# Changing a minibinder against a Diploptera punctata lipocalin

The target is a lipocalin/cytosolic fatty-acid binding domain-containing protein from Diploptera punctata.

Target sequence: MKTVFVLVVVTILQVTPQEPCPPQDLNIDPKAFEGIWYVRATKPDIFQEDNNIKENYTNIDEDNDTVTGTVTTRVNGTKDEHSIATLMIMGRNLTRKYSTEGENNYTAIFEILAYDDQYIIEYGKPPEESKTGLVFIRYRDECPDNQTQDKVEEALINVCLNFSDFSVDKELNCN

Starting 80-residue binder: MSEKERDRAQLEDFLSALSEEELRELASAFGIDSSGSKEELISRLLNSDSKAIELIFIMYKMMASGFPFDSALRYVERAV

Modelled complex:
Amino acid sequence: MKTVFVLVVVTILQVTPQEPCPPQDLNIDPKAFEGIWYVRATKPDIFQEDNNIKENYTNIDEDNDTVTGTVTTRVNGTKDEHSIATLMIMGRNLTRKYSTEGENNYTAIFEILAYDDQYIIEYGKPPEESKTGLVFIRYRDECPDNQTQDKVEEALINVCLNFSDFSVDKELNCN
Amino acid sequence: MSEKERDRAQLEDFLSALSEEELRELASAFGIDSSGSKEELISRLLNSDSKAIELIFIMYKMMASGFPFDSALRYVERAV
Repeated sequence: MKTVFVLVVVTILQVTPQEPCPPQDLNIDPKAFEGIWYVRATKPDIFQEDNNIKENYTNIDEDNDTVTGTVTTRVNGTKDEHSIATLMIMGRNLTRKYSTEGENNYTAIFEILAYDDQYIIEYGKPPEESKTGLVFIRYRDECPDNQTQDKVEEALINVCLNFSDFSVDKELNCN
Repeated sequence: MSEKERDRAQLEDFLSALSEEELRELASAFGIDSSGSKEELISRLLNSDSKAIELIFIMYKMMASGFPFDSALRYVERAV
């Protein structure tokens, strides 16, 4: 009488890619931020109707590692809102300071996960009590070409993220 | 200063930069008492539960990246 053992090997793979894994070392050049950027993709989906965020960084202060420019946001497809953004670069970190007309100022720290002359991947680390961070992808063009998008997707994989988890701003015109 | 204390200070600075009307709208979105002074509103928001704190931090990072308050508030309302 044959005894057949069925060996069931259960491999438990727990993948909880809530946050990026550590990026490679980066030297952030303030001049790399100069010019026009579009906030085209985010994780999680934070886009609402009528968002169209365009940045234009025109004042580069290499001695103080700061970059200043304007941010224009289209609201409800009819009204542009403007603010002043100042970026302070410290290692891999980017401190953003925003002000609108008036006196309301605050600062926020972001981490650059990857960048080149066509894209920037930026991470807002969640507070210690939280599991949900915020990832932004900025592009030079509203509609990046396939080569740029391939680079972005590869850079995301290198930090344990996947572009399929990102939401794209529907208000940016690709045609 | 611990990371938690630093996070709390950043959140307080952010909420202090909002108008009283914006703070009332935010409190309403969480079902938090939206009456009283600006200082009372900020205190209630800072002492809210961990889910509300998480959403306020997301709003903070959104607005620091150029999203207007109304867009960030709609995200909070959707996520609550």

The site spans target strands bearing Tyr98, Tyr106, Phe110 and Phe136, and loops around Ile46 and Pro127. The binder meets it with helices 1, 4 and 5 and the loop at 66–68. Every structure and binding outcome here is computed, not measured. Each mutant is compared with its parent, the best design so far.

## Asp7Tyr, Lys61Leu, Met62Val, Pro68Arg

Does this mutant gain or lose affinity?

Prediction: It loses affinity. Binder positions 7 and 61 give up hydrogen bonds to the backbone of target Glu128 and Ile109. A new salt bridge from binder Arg68 to target Glu81 apparently cannot compensate.

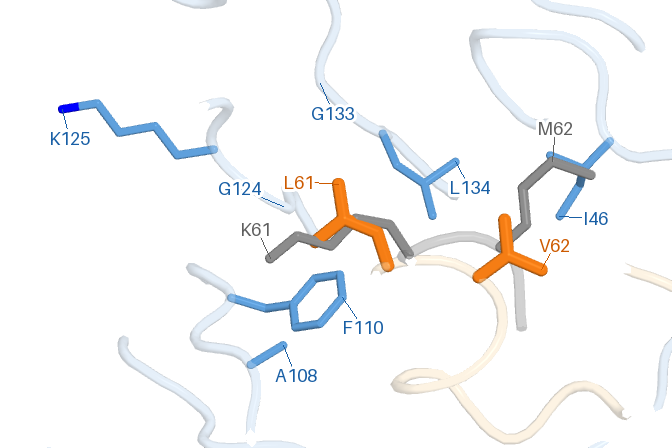
Lys61Leu and Met62Val near target Ile46 and Phe110, with old side chains gray, new ones orange and target residues blue. Each close-up shows one of several predicted models, with close polar atoms joined by dashes; the text counts only contacts that most of the models share.

## Lys4His, Glu54Arg, Ala64Ile, Arg78Leu

Do these changes make the binder stick better?

Prediction: No, binding is far worse. No reliable pose emerges. The changes may cost binder Lys4's salt bridge to target Glu129, plus hydrogen bonds to target Thr132 and Asp45.

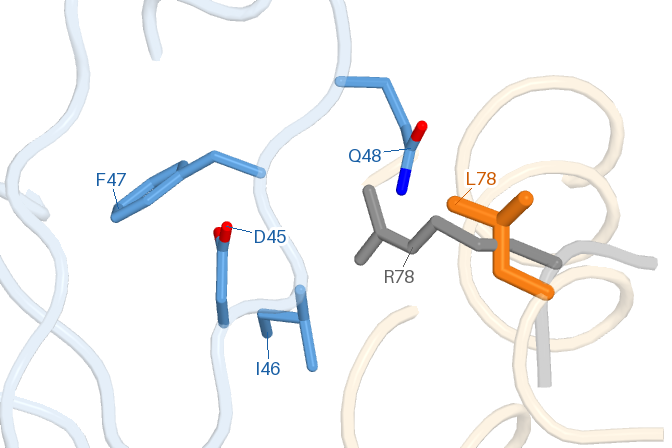
Arg78Leu overlaid on the parent's pose, near target Asp45.

## Phe14Tyr, Pro68Glu, Arg78Ala

Is this mutant worth pursuing for binding?

Prediction: No, it binds far worse. Its placement is uncertain, but glutamate might loosen the loop where binder Pro68 meets target Thr73, or repel target Glu81.

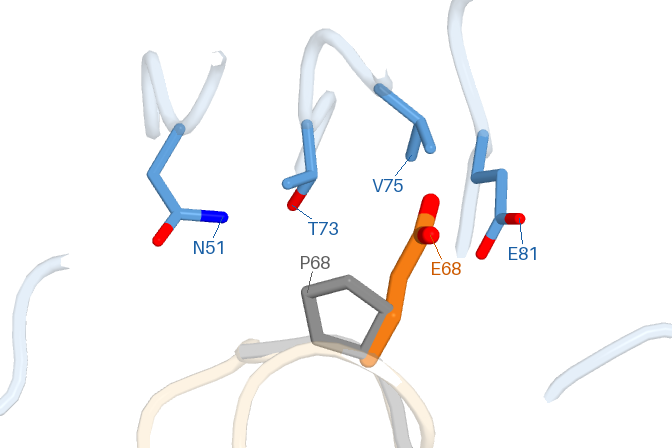
Pro68Glu overlaid on the parent's pose, near target Thr73 and Glu81.

## Asp7Pro, Phe14Leu, Ile58Val, Arg74Tyr

Does affinity rise or fall?

Prediction: It falls sharply. There is no dependable pose to read. Proline may disturb helix 1, where binder Asp7 hydrogen-bonds to the backbone of target Glu128.

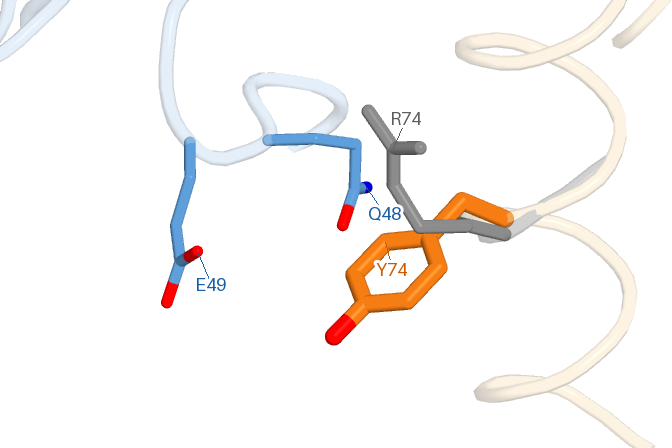
Arg74Tyr overlaid on the parent's pose, near target Gln48 and Glu49.

## Glu3Arg, Asp7Pro, Phe57Tyr, Arg74Tyr

Does this combination improve binding?

Prediction: No, it makes binding much worse. The pose is unresolved. Besides proline's risk to the helix, arginine reverses the charge that pairs binder Glu3 with target Lys125.

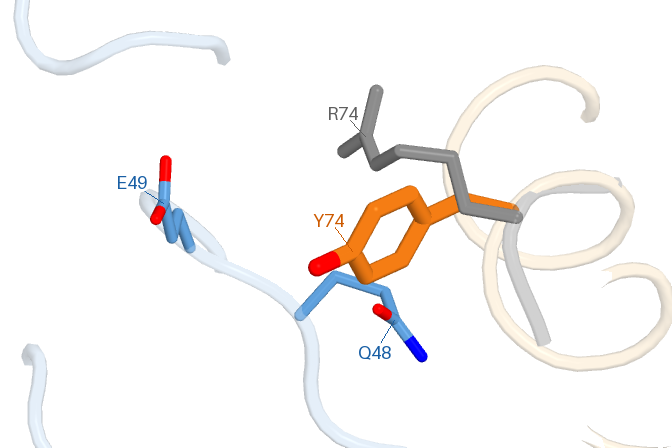
Arg74Tyr beside target Gln48 and Glu49, laid onto the parent's pose.

## Glu3Asp, Lys4Ala, Ile58Val, Phe67Glu

Is this mutant worth taking further?

Prediction: No, it binds much more weakly. It has no convincing placement. Binder Phe67 normally nestles against target Ile46, Phe47, Ile53 and Phe136, a greasy patch probably unsuited to a charge.

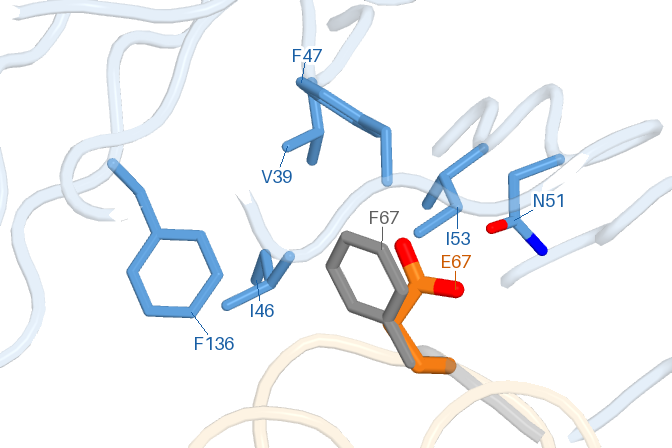
Phe67Glu overlaid on the parent's pose, among target Ile46, Phe47 and Phe136.

## Glu3Arg, Ala64Phe, Ser65Trp

Is affinity gained or lost?

Prediction: Much is lost. Two bulky rings may crowd target Phe110 and Phe136, though without a trustworthy pose this is conjecture.

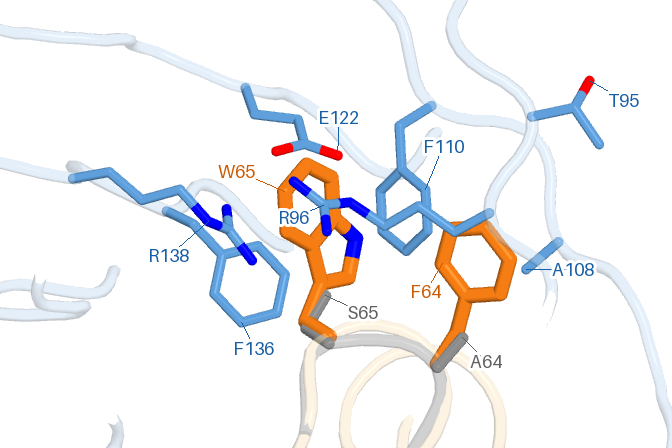
Ala64Phe and Ser65Trp overlaid on the parent's pose, near target Phe110 and Phe136.

## Lys4Arg, Lys61Gly

Does this pair make the binder stick better?

Prediction: Yes, it improves binding. Binder Arg4 keeps the salt bridge to target Glu129. Glycine surrenders lysine's hydrogen bond to target Ile109, but binder Phe57 now reaches target Gly124, Lys125 and Gly133. Removing a long, charged side chain beside target Phe110 may let helix 4 settle closer. This mutant becomes the parent.

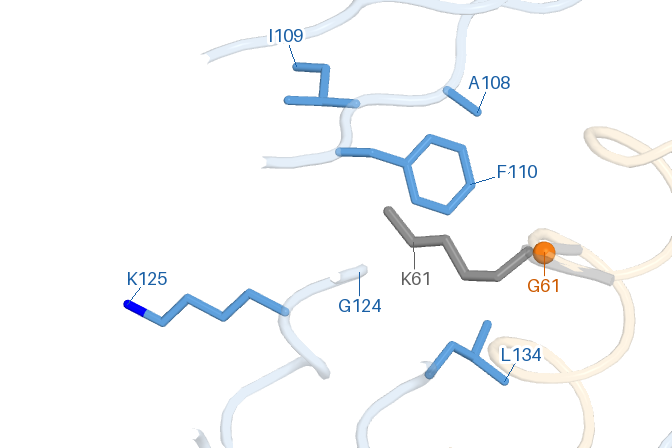
Lys61Gly near target Ile109, Phe110 and Gly124.

## Glu3Arg, Ala64Val

Is this pair worth pursuing?

Prediction: No, it binds worse. Binder Arg3 faces target Lys125 with a like charge, replacing a salt bridge. Binder Val64 touches target Ala108 but loses backbone hydrogen bonds to target Tyr98 and Tyr106.

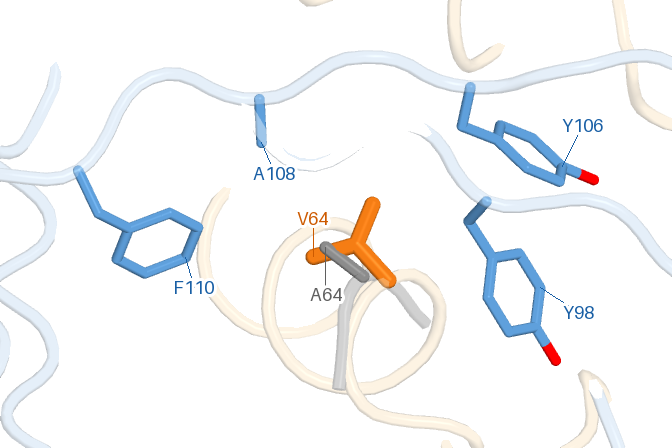
Ala64Val near target Tyr98, Tyr106 and Ala108.

## Arg8Lys, Ile53Met, Glu54Asn, Arg74Glu

Does this mutant gain or lose affinity?

Prediction: It loses affinity. Binder position 8 drops its salt bridge to target Glu129, and position 74 those to target Glu49 and Asp50, where another acid probably suits poorly. Binder Met53 and Asn54 only graze the target.

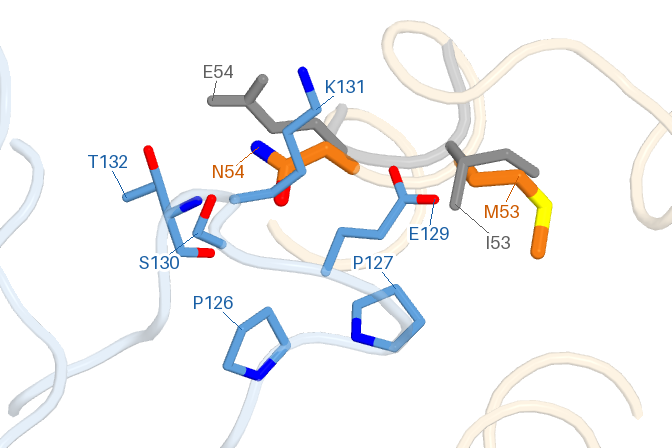
Ile53Met and Glu54Asn near target Pro127 and Thr132.

## Gly61Phe, Met62Val, Arg74Tyr, Tyr75Ser

Do these changes tighten binding?

Prediction: No, they weaken it greatly. Binder Phe61 lies against target Phe110 and Leu134, but the pose shifts, and helices 1 and 5 lose salt bridges. The ring may act as a wedge.

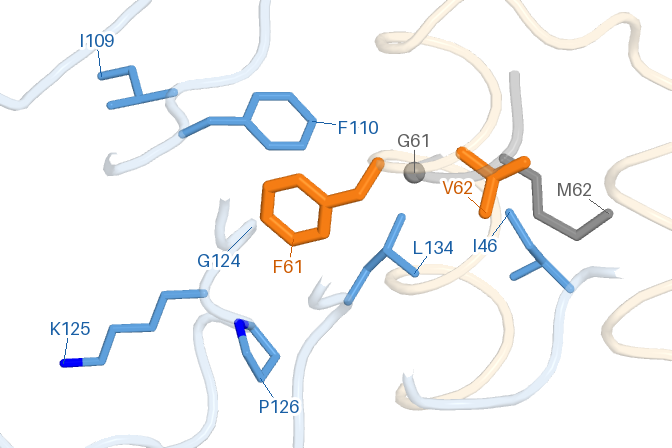
Gly61Phe and Met62Val near target Ile46, Phe110 and Leu134.

## Ala64Leu, Ser71Ala, Arg78Tyr

Is this mutant worth keeping?

Prediction: No, it binds worse. Binder Leu64 packs more widely but loses backbone hydrogen bonds to target Tyr98 and Tyr106. The other changes remove polar links to target Asp50 and Glu49.

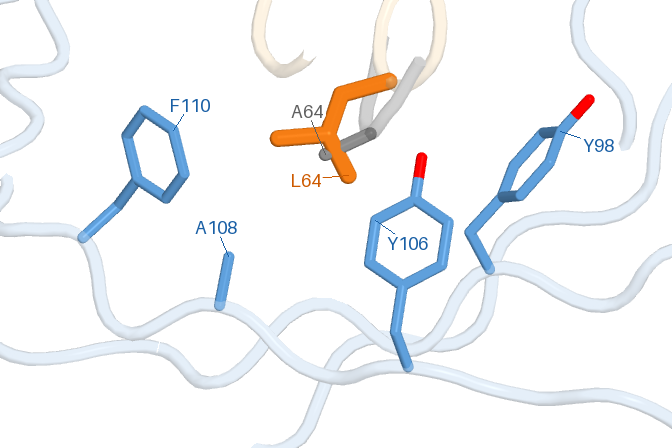
Ala64Leu among target Tyr98, Tyr106 and Phe110.

## Phe14Val, Phe57Trp

Which way does affinity move?

Prediction: It drops steeply. Binder Val14 no longer reaches target Tyr106, while binder Trp57 loses target Gly124, Gly133 and Leu134. Phenylalanine's shape seems to suit one or both sites better.

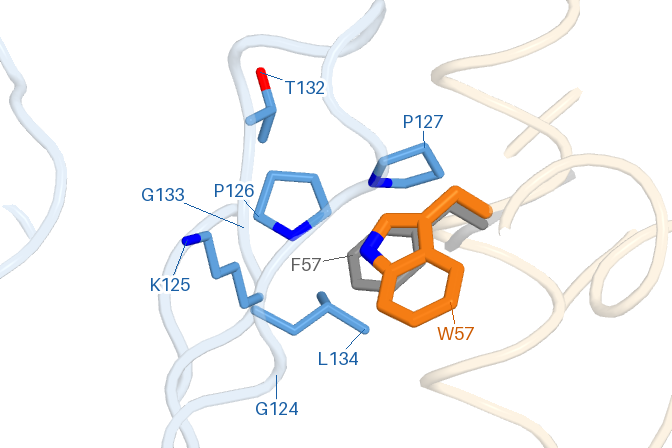
Phe57Trp near target Gly124, Pro127 and Leu134.

## Phe14Leu, Glu54Asp, Gly66Ala

Does this set help the binder stick?

Prediction: No, binding is far worse. Binder Leu14 loses target Tyr106, and the shorter binder Asp54 loses target Ser130 and Thr132. Packing between binder Ala66 and target Val71 and Tyr98 apparently cannot compensate.

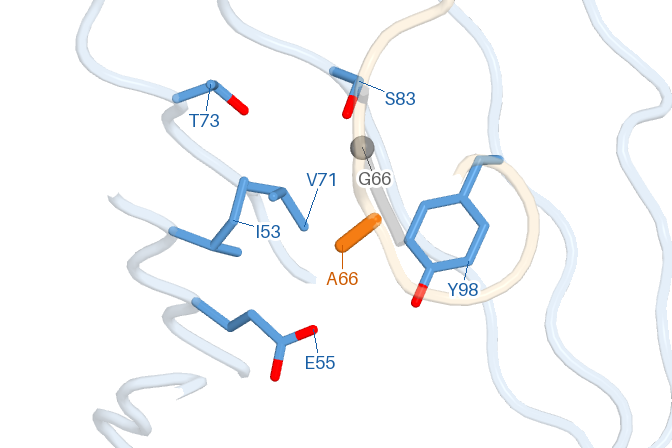
Gly66Ala near target Val71 and Tyr98.

## Arg4Phe, Phe57Lys, Ala64Leu

Is this combination worth pursuing?

Prediction: No, it binds far worse. The pose is unreliable. Plausible costs are binder Arg4's salt bridge to target Glu129 and binder Phe57's broad packing around target Pro127.

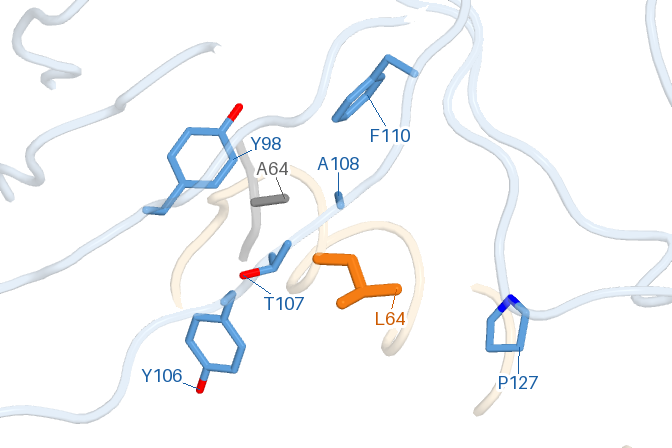
Ala64Leu overlaid on the parent's pose, near target Tyr106 and Phe110.

## Asp13Glu, Tyr60His, Ser65Asn, Arg74Lys

Does this mutant gain or lose affinity?

Prediction: It gains affinity. Binder Glu13 and His60 add hydrogen bonds to target Thr107, and binder Asn65 reaches target Arg138. Binder Lys74 keeps the salt bridge to target Glu49. Better polar pairing may explain the gain, though no change is isolated. All four enter the parent.

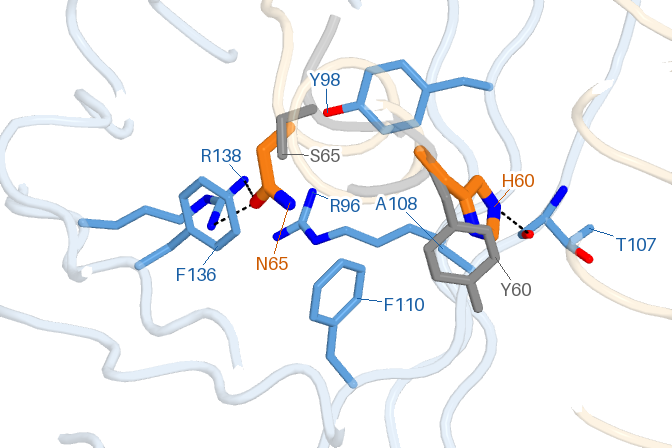
Tyr60His and Ser65Asn near target Thr107 and Arg138.

## Leu11Arg, Glu22Lys, Ala64Ile

Do these changes strengthen binding?

Prediction: Yes, binding improves. Binder Ile64 spreads across target Arg96, Tyr98, Tyr106, Thr107, Ala108 and Phe110, plausibly burying nonpolar surface. Binder Lys22 gains a salt bridge to target Glu103, while binder Arg11 makes only glancing contact. Ala64Ile also appears in an earlier losing mutant, so context probably matters. All three enter the parent.

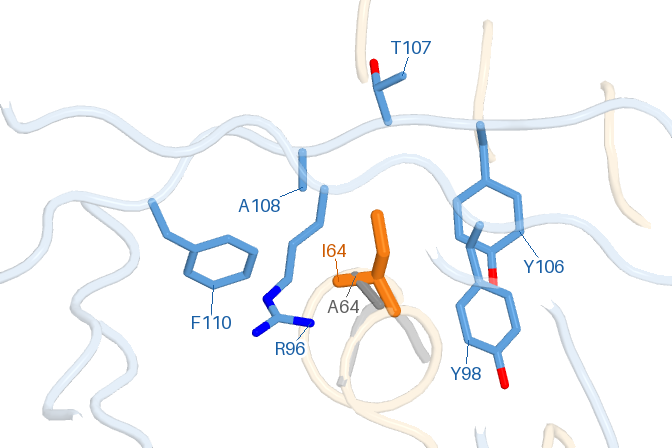
Ala64Ile among target Tyr98, Tyr106 and Phe110.

## Glu3Lys, Gly61Asn, Pro68Ala

Is this mutant worth pursuing?

Prediction: Not for binding, which is about unchanged. Binder Lys3 loses the salt bridge to target Lys125, and binder Ala68 trades packing for a backbone hydrogen bond to target Asn51. Contact between binder Asn61 and target Phe110 and Phe136 may offset the losses. The parent stays.

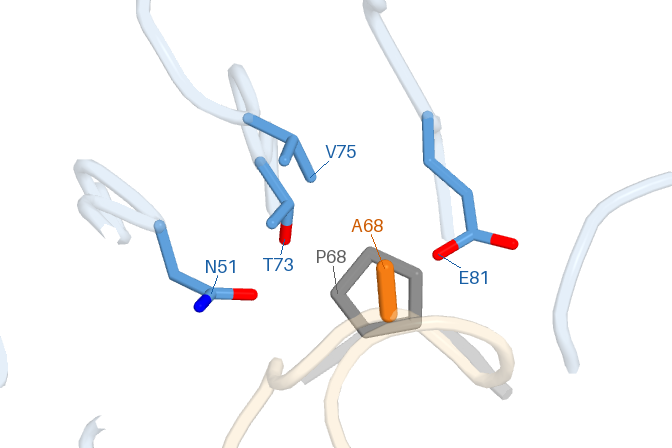
Pro68Ala near target Asn51, Thr73 and Val75.

## The final design and what the target wants

The best design carries Lys4Arg, Leu11Arg, Asp13Glu, Glu22Lys, Tyr60His, Lys61Gly, Ala64Ile, Ser65Asn and Arg74Lys. It is predicted to bind far better than the start, with a confidently modelled interface.

Final sequence: MSERERDRAQREEFLSALSEEKLRELASAFGIDSSGSKEELISRLLNSDSKAIELIFIMHGMMINGFPFDSALKYVERAV

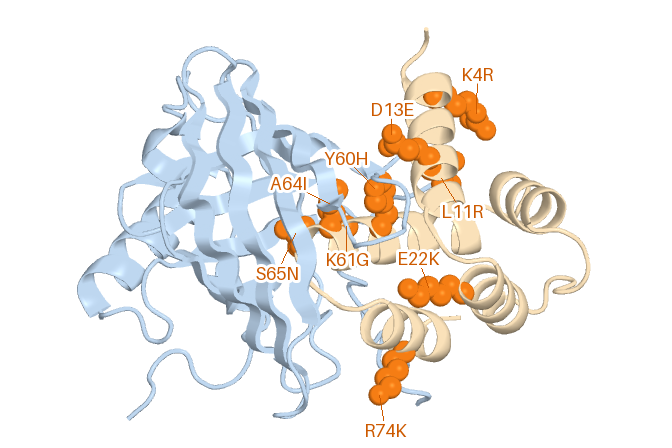
The final complex, with target pale blue, binder pale orange and changed side chains as orange spheres.

The predictions favor a nonpolar core: binder Phe14 on target Tyr106, binder Phe57 along target Lys125–Pro127, binder Ile64 among the target's aromatic rings, and binder Phe67 against target Ile46 and Phe47. At binder position 61 they favor glycine, with asparagine apparently tolerated.

Around this core, they favor hydrogen-bonding side chains at binder positions 13, 54, 60 and 65, and positive ones at 4, 22 and 74, facing target Glu129, Glu103 and Glu49 respectively.

They disfavor, on the binder, proline at 7, acids at 67 or 74, smaller side chains at 14, and large rings at 61, 64 or 65. Because every mutant combines changes, each preference remains an inference.